The surface covered by this binder was rich in arginine and consisted of an exposed strand edge, a nearby stretch of helix and several loops. It belonged to a DUF1508 domain-containing protein from Jiangella, and the binder was a 66-residue minibinder. All structures and changes in binding described here came from computation, not from experiment.

Target sequence: MVRSARFIFLALHDPDRSRSPSWGRNAEPDPARRAGSPAVCFAWLLASPNNRELGRSFRVWDSYAAGRSDVGILQQGVEQLETSMATDTATGMWTWRVTLGDRPVARSGRMYHRERECRYSLRTFLAAVPGAQLVEGVRQVEGRGRHDRQSSVGSL

Starting binder sequence: QEPINFNTIYELDLEDVDATALMIPDEETGTANFSFDQGDKDLTVPITENTTYEDLEKVMEAFGKQ

Here is the predicted structure of the unmutated complex.
Amino acid sequence: MVRSARFIFLALHDPDRSRSPSWGRNAEPDPARRAGSPAVCFAWLLASPNNRELGRSFRVWDSYAAGRSDVGILQQGVEQLETSMATDTATGMWTWRVTLGDRPVARSGRMYHRERECRYSLRTFLAAVPGAQLVEGVRQVEGRGRHDRQSSVGSL
Amino acid sequence: QEPINFNTIYELDLEDVDATALMIPDEETGTANFSFDQGDKDLTVPITENTTYEDLEKVMEAFGKQ
Repeated sequence: MVRSARFIFLALHDPDRSRSPSWGRNAEPDPARRAGSPAVCFAWLLASPNNRELGRSFRVWDSYAAGRSDVGILQQGVEQLETSMATDTATGMWTWRVTLGDRPVARSGRMYHRERECRYSLRTFLAAVPGAQLVEGVRQVEGRGRHDRQSSVGSL
Repeated sequence: QEPINFNTIYELDLEDVDATALMIPDEETGTANFSFDQGDKDLTVPITENTTYEDLEKVMEAFGKQ
């Protein structure tokens, strides 16, 4: 059976720690999120039928339901999405993001050496959004292979 | 030493190659898909109930050095 692309919903335990470093380092909190929020945050990724990452949520959320709502907003607004691509200042490599009005909704989870590669990645993500299924439930994300605070940081 | 959890997505920080990979186990196909955070590098490897995180980390570090 051919599977469609799928939105997979994620639980990120303590996103400031290395167990989920990609989301913990670059994820933006929901503006409505309050200080002292729980240690668990929720996000999503869009996976190809072969479970290759196509893109990920721009933000993390305080609940599974909020993350699921974010996908609904993305799918309903697909014809009004705006896109941008830029180089990442740390690496000089290309990244993309997607906005709906003033709301950032998605970003690339990967960086690309060439603009054309980044553009193809973005187009692949957008083409997959309308038909993608939302997977029921939440998967855990764990970081491995690393100490979770890489920089004890030199001088302050 | 412990087998991987098929319900967990792993983010592998591959220090030797200064890269991060996202690993998504897929019980339906008996594989794990790795997406590196730089470029368009992807790898699919077979897995079983006996596959450990350490087994996969070694494969990914070797692949990332290419």

In the starting model, the binder's first strand paired with the target strand around Q140, E142 and R144. Its second strand lay against target W23, L45 and N51, and a loop spanning binder residues 37 to 42 reached target R52, R110 and M111. Each variant was made from the template, meaning the best design so far, and was compared with it. All swaps were in the binder.

## Variant 1: F36V

F36V, in the binder's third strand, was predicted to be neutral. The phenylalanine had only grazed target R110, and the smaller valine did the same, so the ring apparently contributed little to the interface. Nearby, binder D42 lost its salt bridge to target R110 without evident cost. The template stayed as it was.

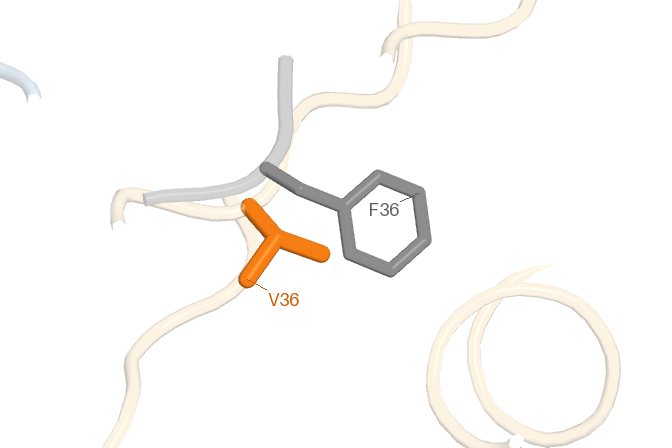
F36V in close-up, with the old side chain gray and the new one orange; target residues, blue in these views, are too distant to appear here. Each close-up shows one of several predicted models, with close polar atoms joined by dashes; the description keeps to bonds found in a majority of the models.

## Variant 2: A19K

The prediction for A19K, in the second strand, was neutral. Neither the alanine nor the long, positively charged lysine made steady contact with the target. Binder D40 gained a backbone hydrogen bond to target R52, but this brought no net advantage, and the swap was not kept.

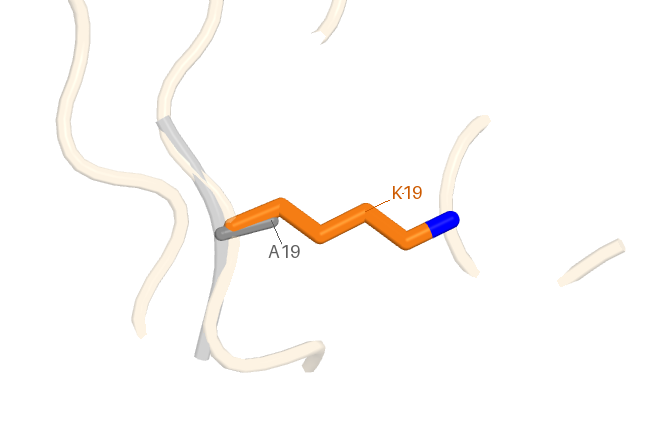
A19K in close-up, with no target residue near enough to be drawn.

## Variant 3: D26E

Lengthening a second-strand side chain with D26E was predicted to be strongly deleterious. Like the aspartate, the glutamate formed a salt bridge with target R3 and a hydrogen bond to target N51. However, the binder shifted: its F6 lost a backbone hydrogen bond to target R139, and its I24 came away from target L45. The extra methylene may have preserved the local contacts at the expense of the wider fit. D26 was retained.

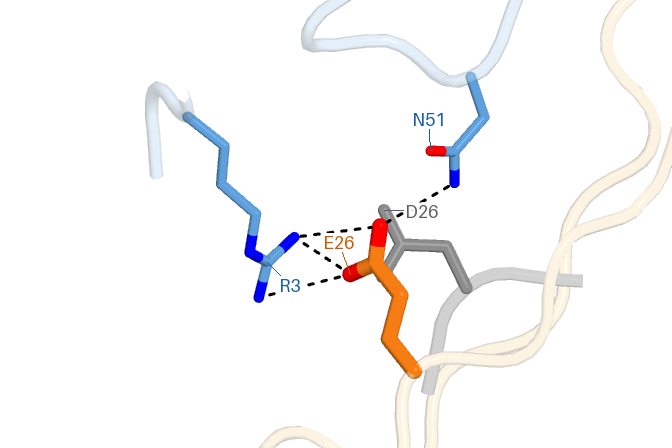
D26E with target R3 and N51.

## Variant 4: E15P, E27A and F34I

Together, E15P, E27A and F34I were predicted to be beneficial. In a binder loop, E15 had lain against target R146 and formed a salt bridge with it, whereas proline had no lasting contact. Loop position 27 and third-strand position 34 did not engage the target before or after, though binder N33 now leaned on target R52.

Proline can stiffen a loop, and isoleucine suits a strand, so the gain may have arisen within the binder's fold. No swap was tested alone, and none could be credited individually. All three entered the template.

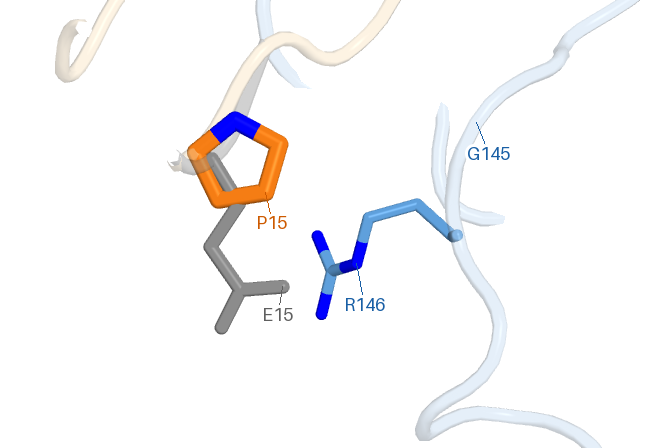
E15P with target G145 and R146.

## Variant 5: D37E

D37E, in the loop after the third strand, was predicted to be deleterious. The aspartate had shared a backbone hydrogen bond with target M111. Glutamate traded this for a salt bridge with target R52 and a backbone hydrogen bond to target R110. The binder also moved, and its E11 and N33 lost contacts with target S22 and N51, respectively. The new charge pair probably did not repay that disruption, and the swap was dropped.

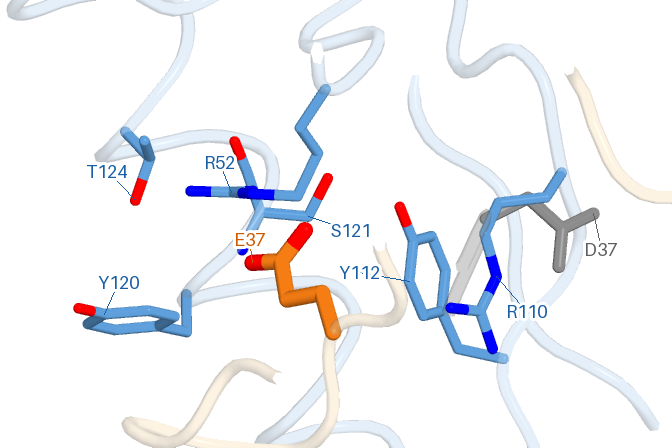
D37E, with the old binder laid onto the new pose, among target residues including R52, R110 and Y112.

## Variant 6: D40N

Removing a charge from the same loop with D40N was predicted to be neutral. The aspartate had only brushed target R52 and R110, and the similarly sized asparagine brushed target R110 and Y112. Such light contact suggested that the charge mattered little here. The template kept D40.

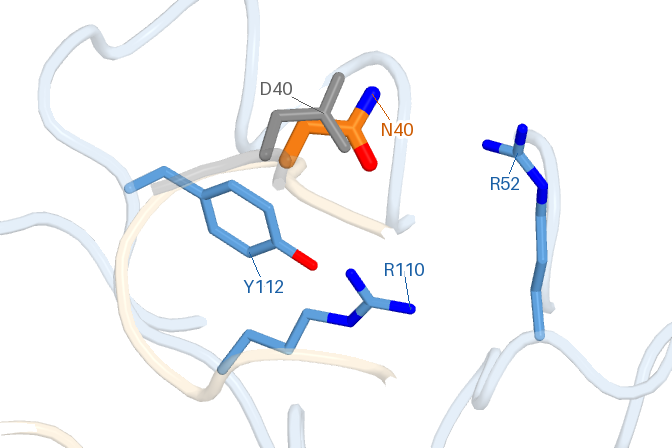
D40N with target R52, R110 and Y112.

## Variant 7: Q38R

For Q38R, also in this loop, the predicted effect was neutral. Glutamine had rested on target M93, and arginine rested on both target M93 and M111, as its long aliphatic stem allows. Binder D40 gained a salt bridge with target R52, while binder D42 lost one with target R110. These changes may have offset each other, and the template was unchanged.

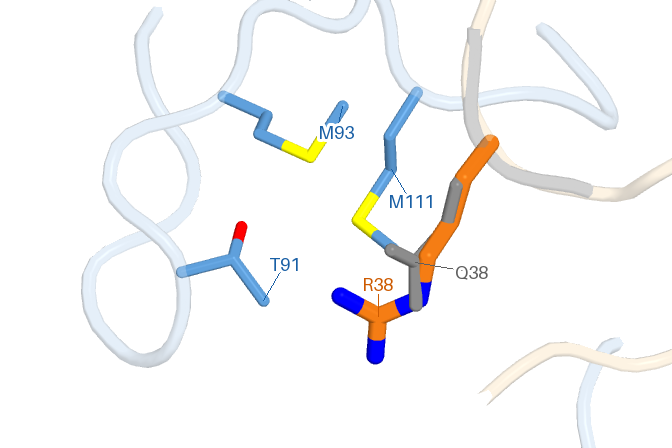
Q38R with target T91, M93 and M111.

## Variant 8: D13E

D13E, in the first strand, was likewise predicted to be neutral. Both residues made a backbone-to-backbone hydrogen bond with target R144. Because that bond used main-chain atoms, a longer side chain could plausibly be accommodated without adding anything. The swap was not carried forward.

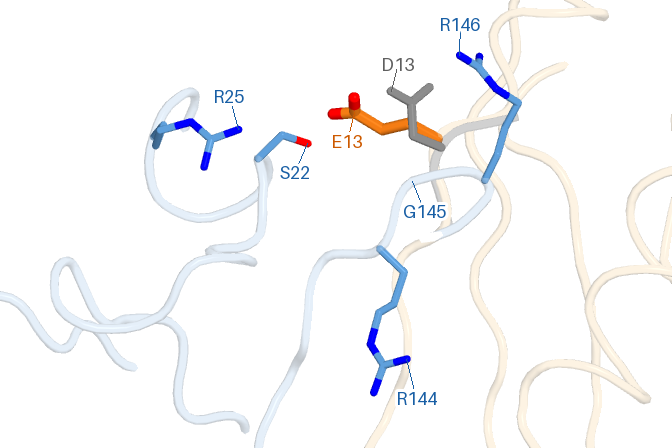
D13E with target S22, R25, R144, G145 and R146.

## Variant 9: D55E

In the binder's helix, D55E was predicted to be beneficial. Neither residue had steady contact with the target. Elsewhere, binder N7 settled against target R139 and made a backbone hydrogen bond with target Q140, while binder E11 exchanged its packing on target S22 for packing on V141. Glutamate generally suits helices better than aspartate, so a steadier fold may have helped, though the contacts offered no direct link. This variant became the template.

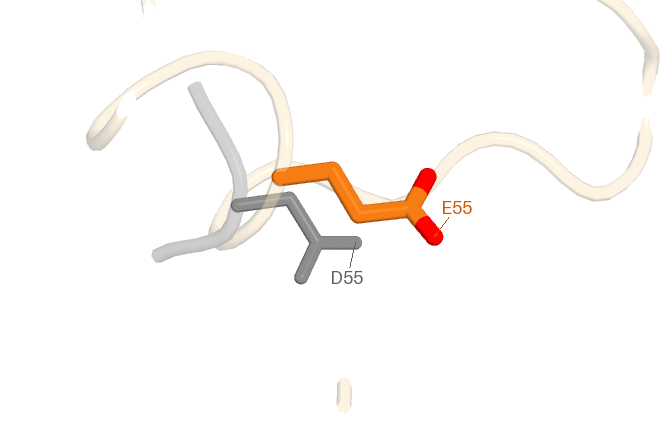
D55E in close-up, with no target residue within drawing range.

## Variant 10: D26G

D26G was predicted to be strongly deleterious. The aspartate had formed a salt bridge with target R3 while both hydrogen bonding to and lying against target N51. Glycine, with no side chain, kept only a faint contact with that asparagine, and it may also have loosened the strand. Together with D26E, this suggested that the site needed both an acidic group and the proper reach. The swap was discarded.

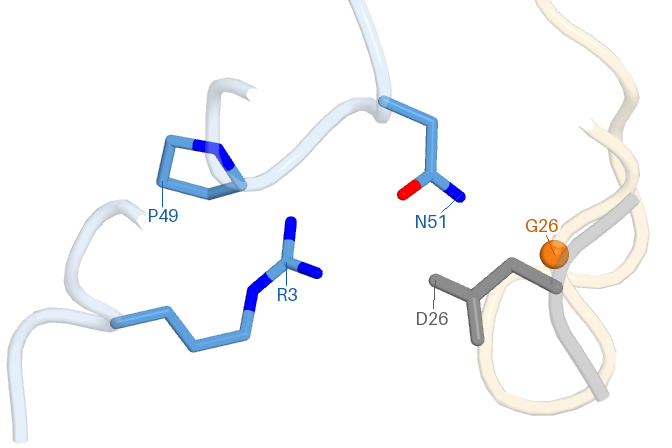
D26G with target R3, P49 and N51.

## Variant 11: E28I

The loop swap E28I was predicted to be deleterious. Glutamate had formed a salt bridge with target R3, which isoleucine merely skimmed. Farther away, binder D40 lost contacts with target R52 and Y112. A branched, hydrophobic side chain may have suited this polar loop poorly, but one swap could not separate that effect from the loss of charge. E28 stayed in the template.

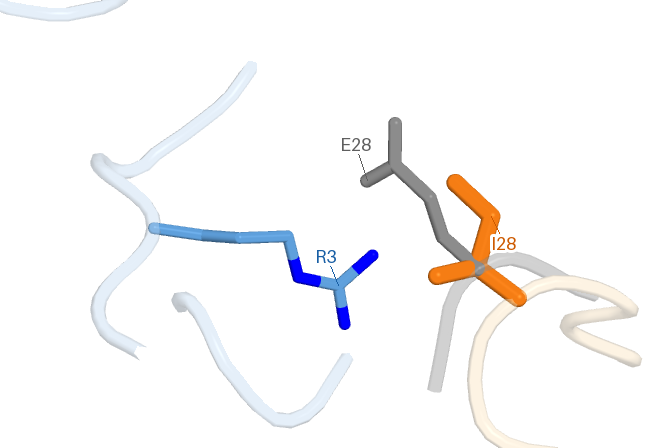
E28I with target R3.

## Variant 12: F36V

Made on the current template, F36V was predicted to be beneficial. Once again, both side chains only grazed target R110. Binder D40 came to rest on target E117, and binder E2 no longer sat near the like-charged target E142, although binder Y10 also lost its packing there.

The contacts did not clearly explain why a previously neutral swap now helped. The template had since acquired four swaps, including F34I in the same strand, so the effect may have depended on that background. V36 joined the template.

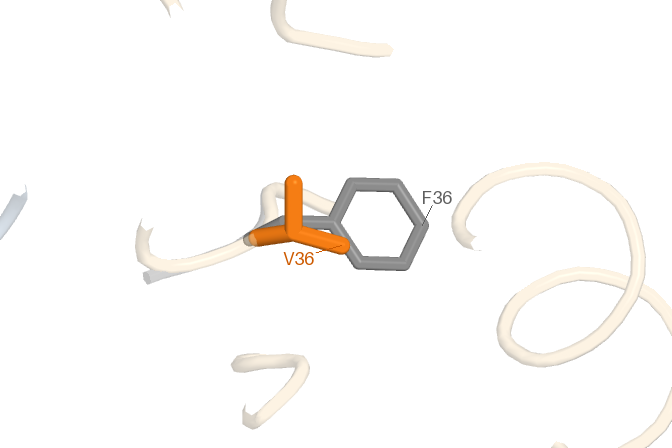
F36V in close-up, with no target residue close enough to be shown.

## Variant 13: G39L

Adding a side chain with G39L was predicted to be deleterious. The glycine had made a backbone hydrogen bond with target M111, whereas leucine lost it and only just reached target R110. Binder D40 also left target Y112, and binder K41 lost its backbone hydrogen bond to target R110. Glycine permits backbone angles that other residues resist, and the loop probably relied on this freedom or on the absence of bulk. G39 was kept.

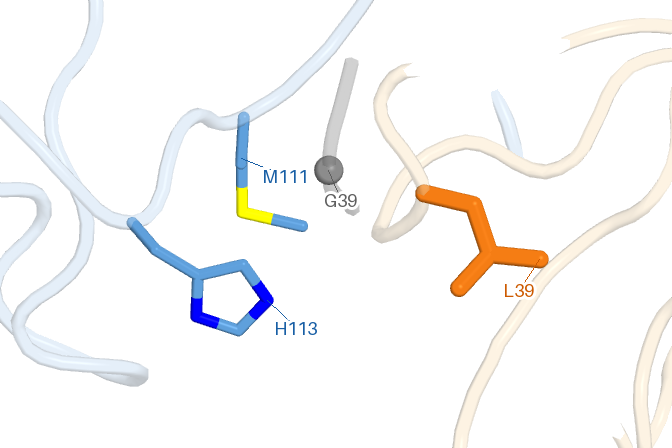
G39L with target M111 and H113.

## Variant 14: E28K

The charge reversal E28K was predicted to be neutral. The salt bridge with target R3 disappeared, and lysine found no stable partner on the target. That bridge therefore seemed dispensable, and the earlier penalty for isoleucine more likely reflected its shape or hydrophobicity. The template did not change.

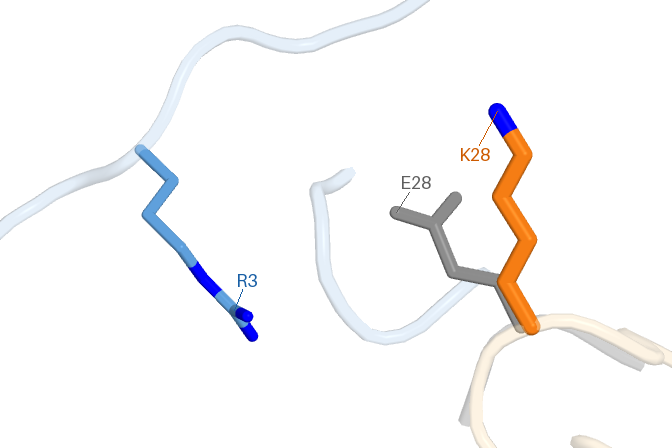
E28K with target R3.

## Variant 15: D26S

With D26S, the prediction was deleterious. Serine lost the aspartate's salt bridge with target R3 and its hydrogen bond to target N51, keeping only marginal contact with the latter. Binder E11 also lost a hydrogen bond to the backbone of target S22. A small, uncharged hydroxyl apparently could not replace the carboxylate, so D26 remained.

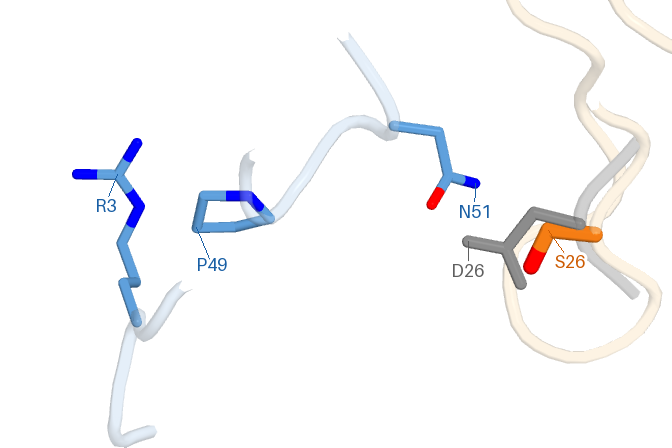
D26S with target R3, P49 and N51.

## Variant 16: D42S

D42S, in the loop after the third strand, was predicted to be deleterious. The aspartate had lain against target R52 and formed salt bridges with both target R52 and R110. Serine kept only a glancing contact with the former, and the binder slid into a different position. The bridge to target R110 had also vanished in several neutral variants, so the interaction with target R52 was probably the more important loss. The swap was rejected.

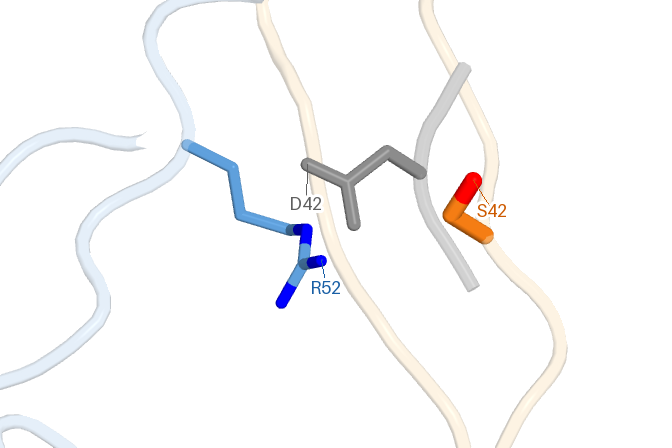
D42S, with the old binder laid onto the new pose, beside target R52.

## Variant 17: Q38E

Q38E was predicted to be neutral. Glutamine had rested on target M93 and M111. Glutamate stayed on target M93 but exchanged M111 for H113, to which it also made a hydrogen bond. Since arginine had been tolerated too, the position seemed to accept long side chains of either charge. The template kept Q38.

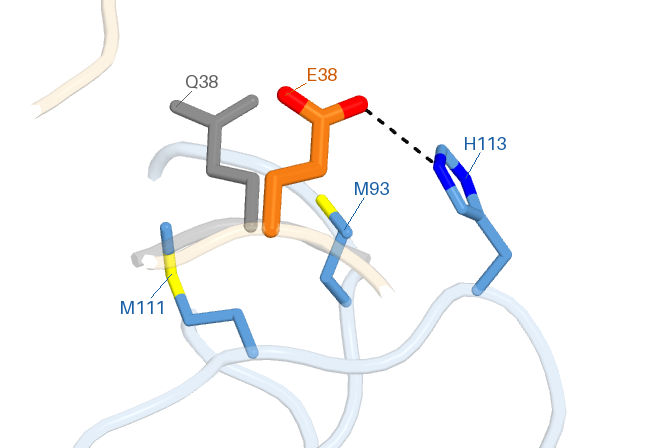
Q38E with target M93, M111 and H113.

## The final design

The best design overall was variant 12, which carried E15P, E27A, F34I, F36V and D55E. Its predicted binding was far better than that of the starting design, and its interface was modelled with confidence.

Final binder sequence: QEPINFNTIYELDLPDVDATALMIPDAETGTANISVDQGDKDLTVPITENTTYEELEKVMEAFGKQ

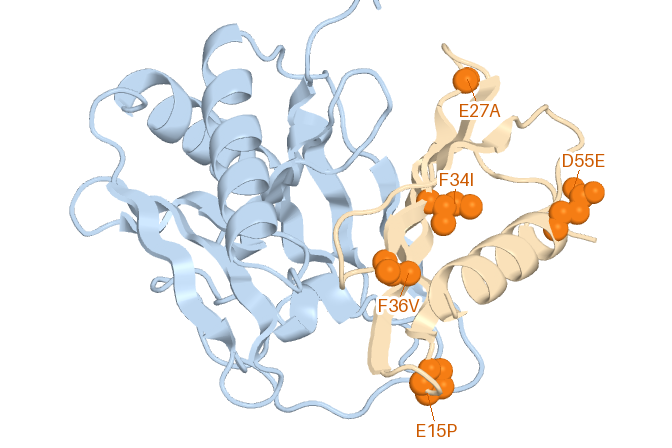
The final complex, with the target pale blue, the binder pale orange and the side chains that differ from the start as orange spheres.

## What the predictions favored

The modelled interface rested on backbone pairing of binder N7, I9, E11 and D13 with target Q140, E142 and R144. Hydrophobic side chains accompanied it, with binder I9 on target R139, binder Y10 and L12 on target R144, and binder I24 on target L45. Of these positions, only 13 was varied, and it accepted either acid.

Among the tested positions, the predictions favored aspartate at 26, facing target R3 and N51, and aspartate at 42, facing target R52. They also favored aspartate at 37 and glycine at 39, whose backbones bonded to target M111. Position 38 tolerated long polar side chains, position 40 accepted aspartate or asparagine, and position 28 accepted glutamate or lysine.

The swaps to avoid were those that lengthened D26 or D37, shortened D26 or D42, added bulk at G39, or placed isoleucine at 28. An extra salt bridge was no guarantee of better predicted binding. The gains came with swaps whose new side chains had little or no target contact, so the predictions favored preserving the acidic anchors and backbone pairing while adjusting the binder's fold around them.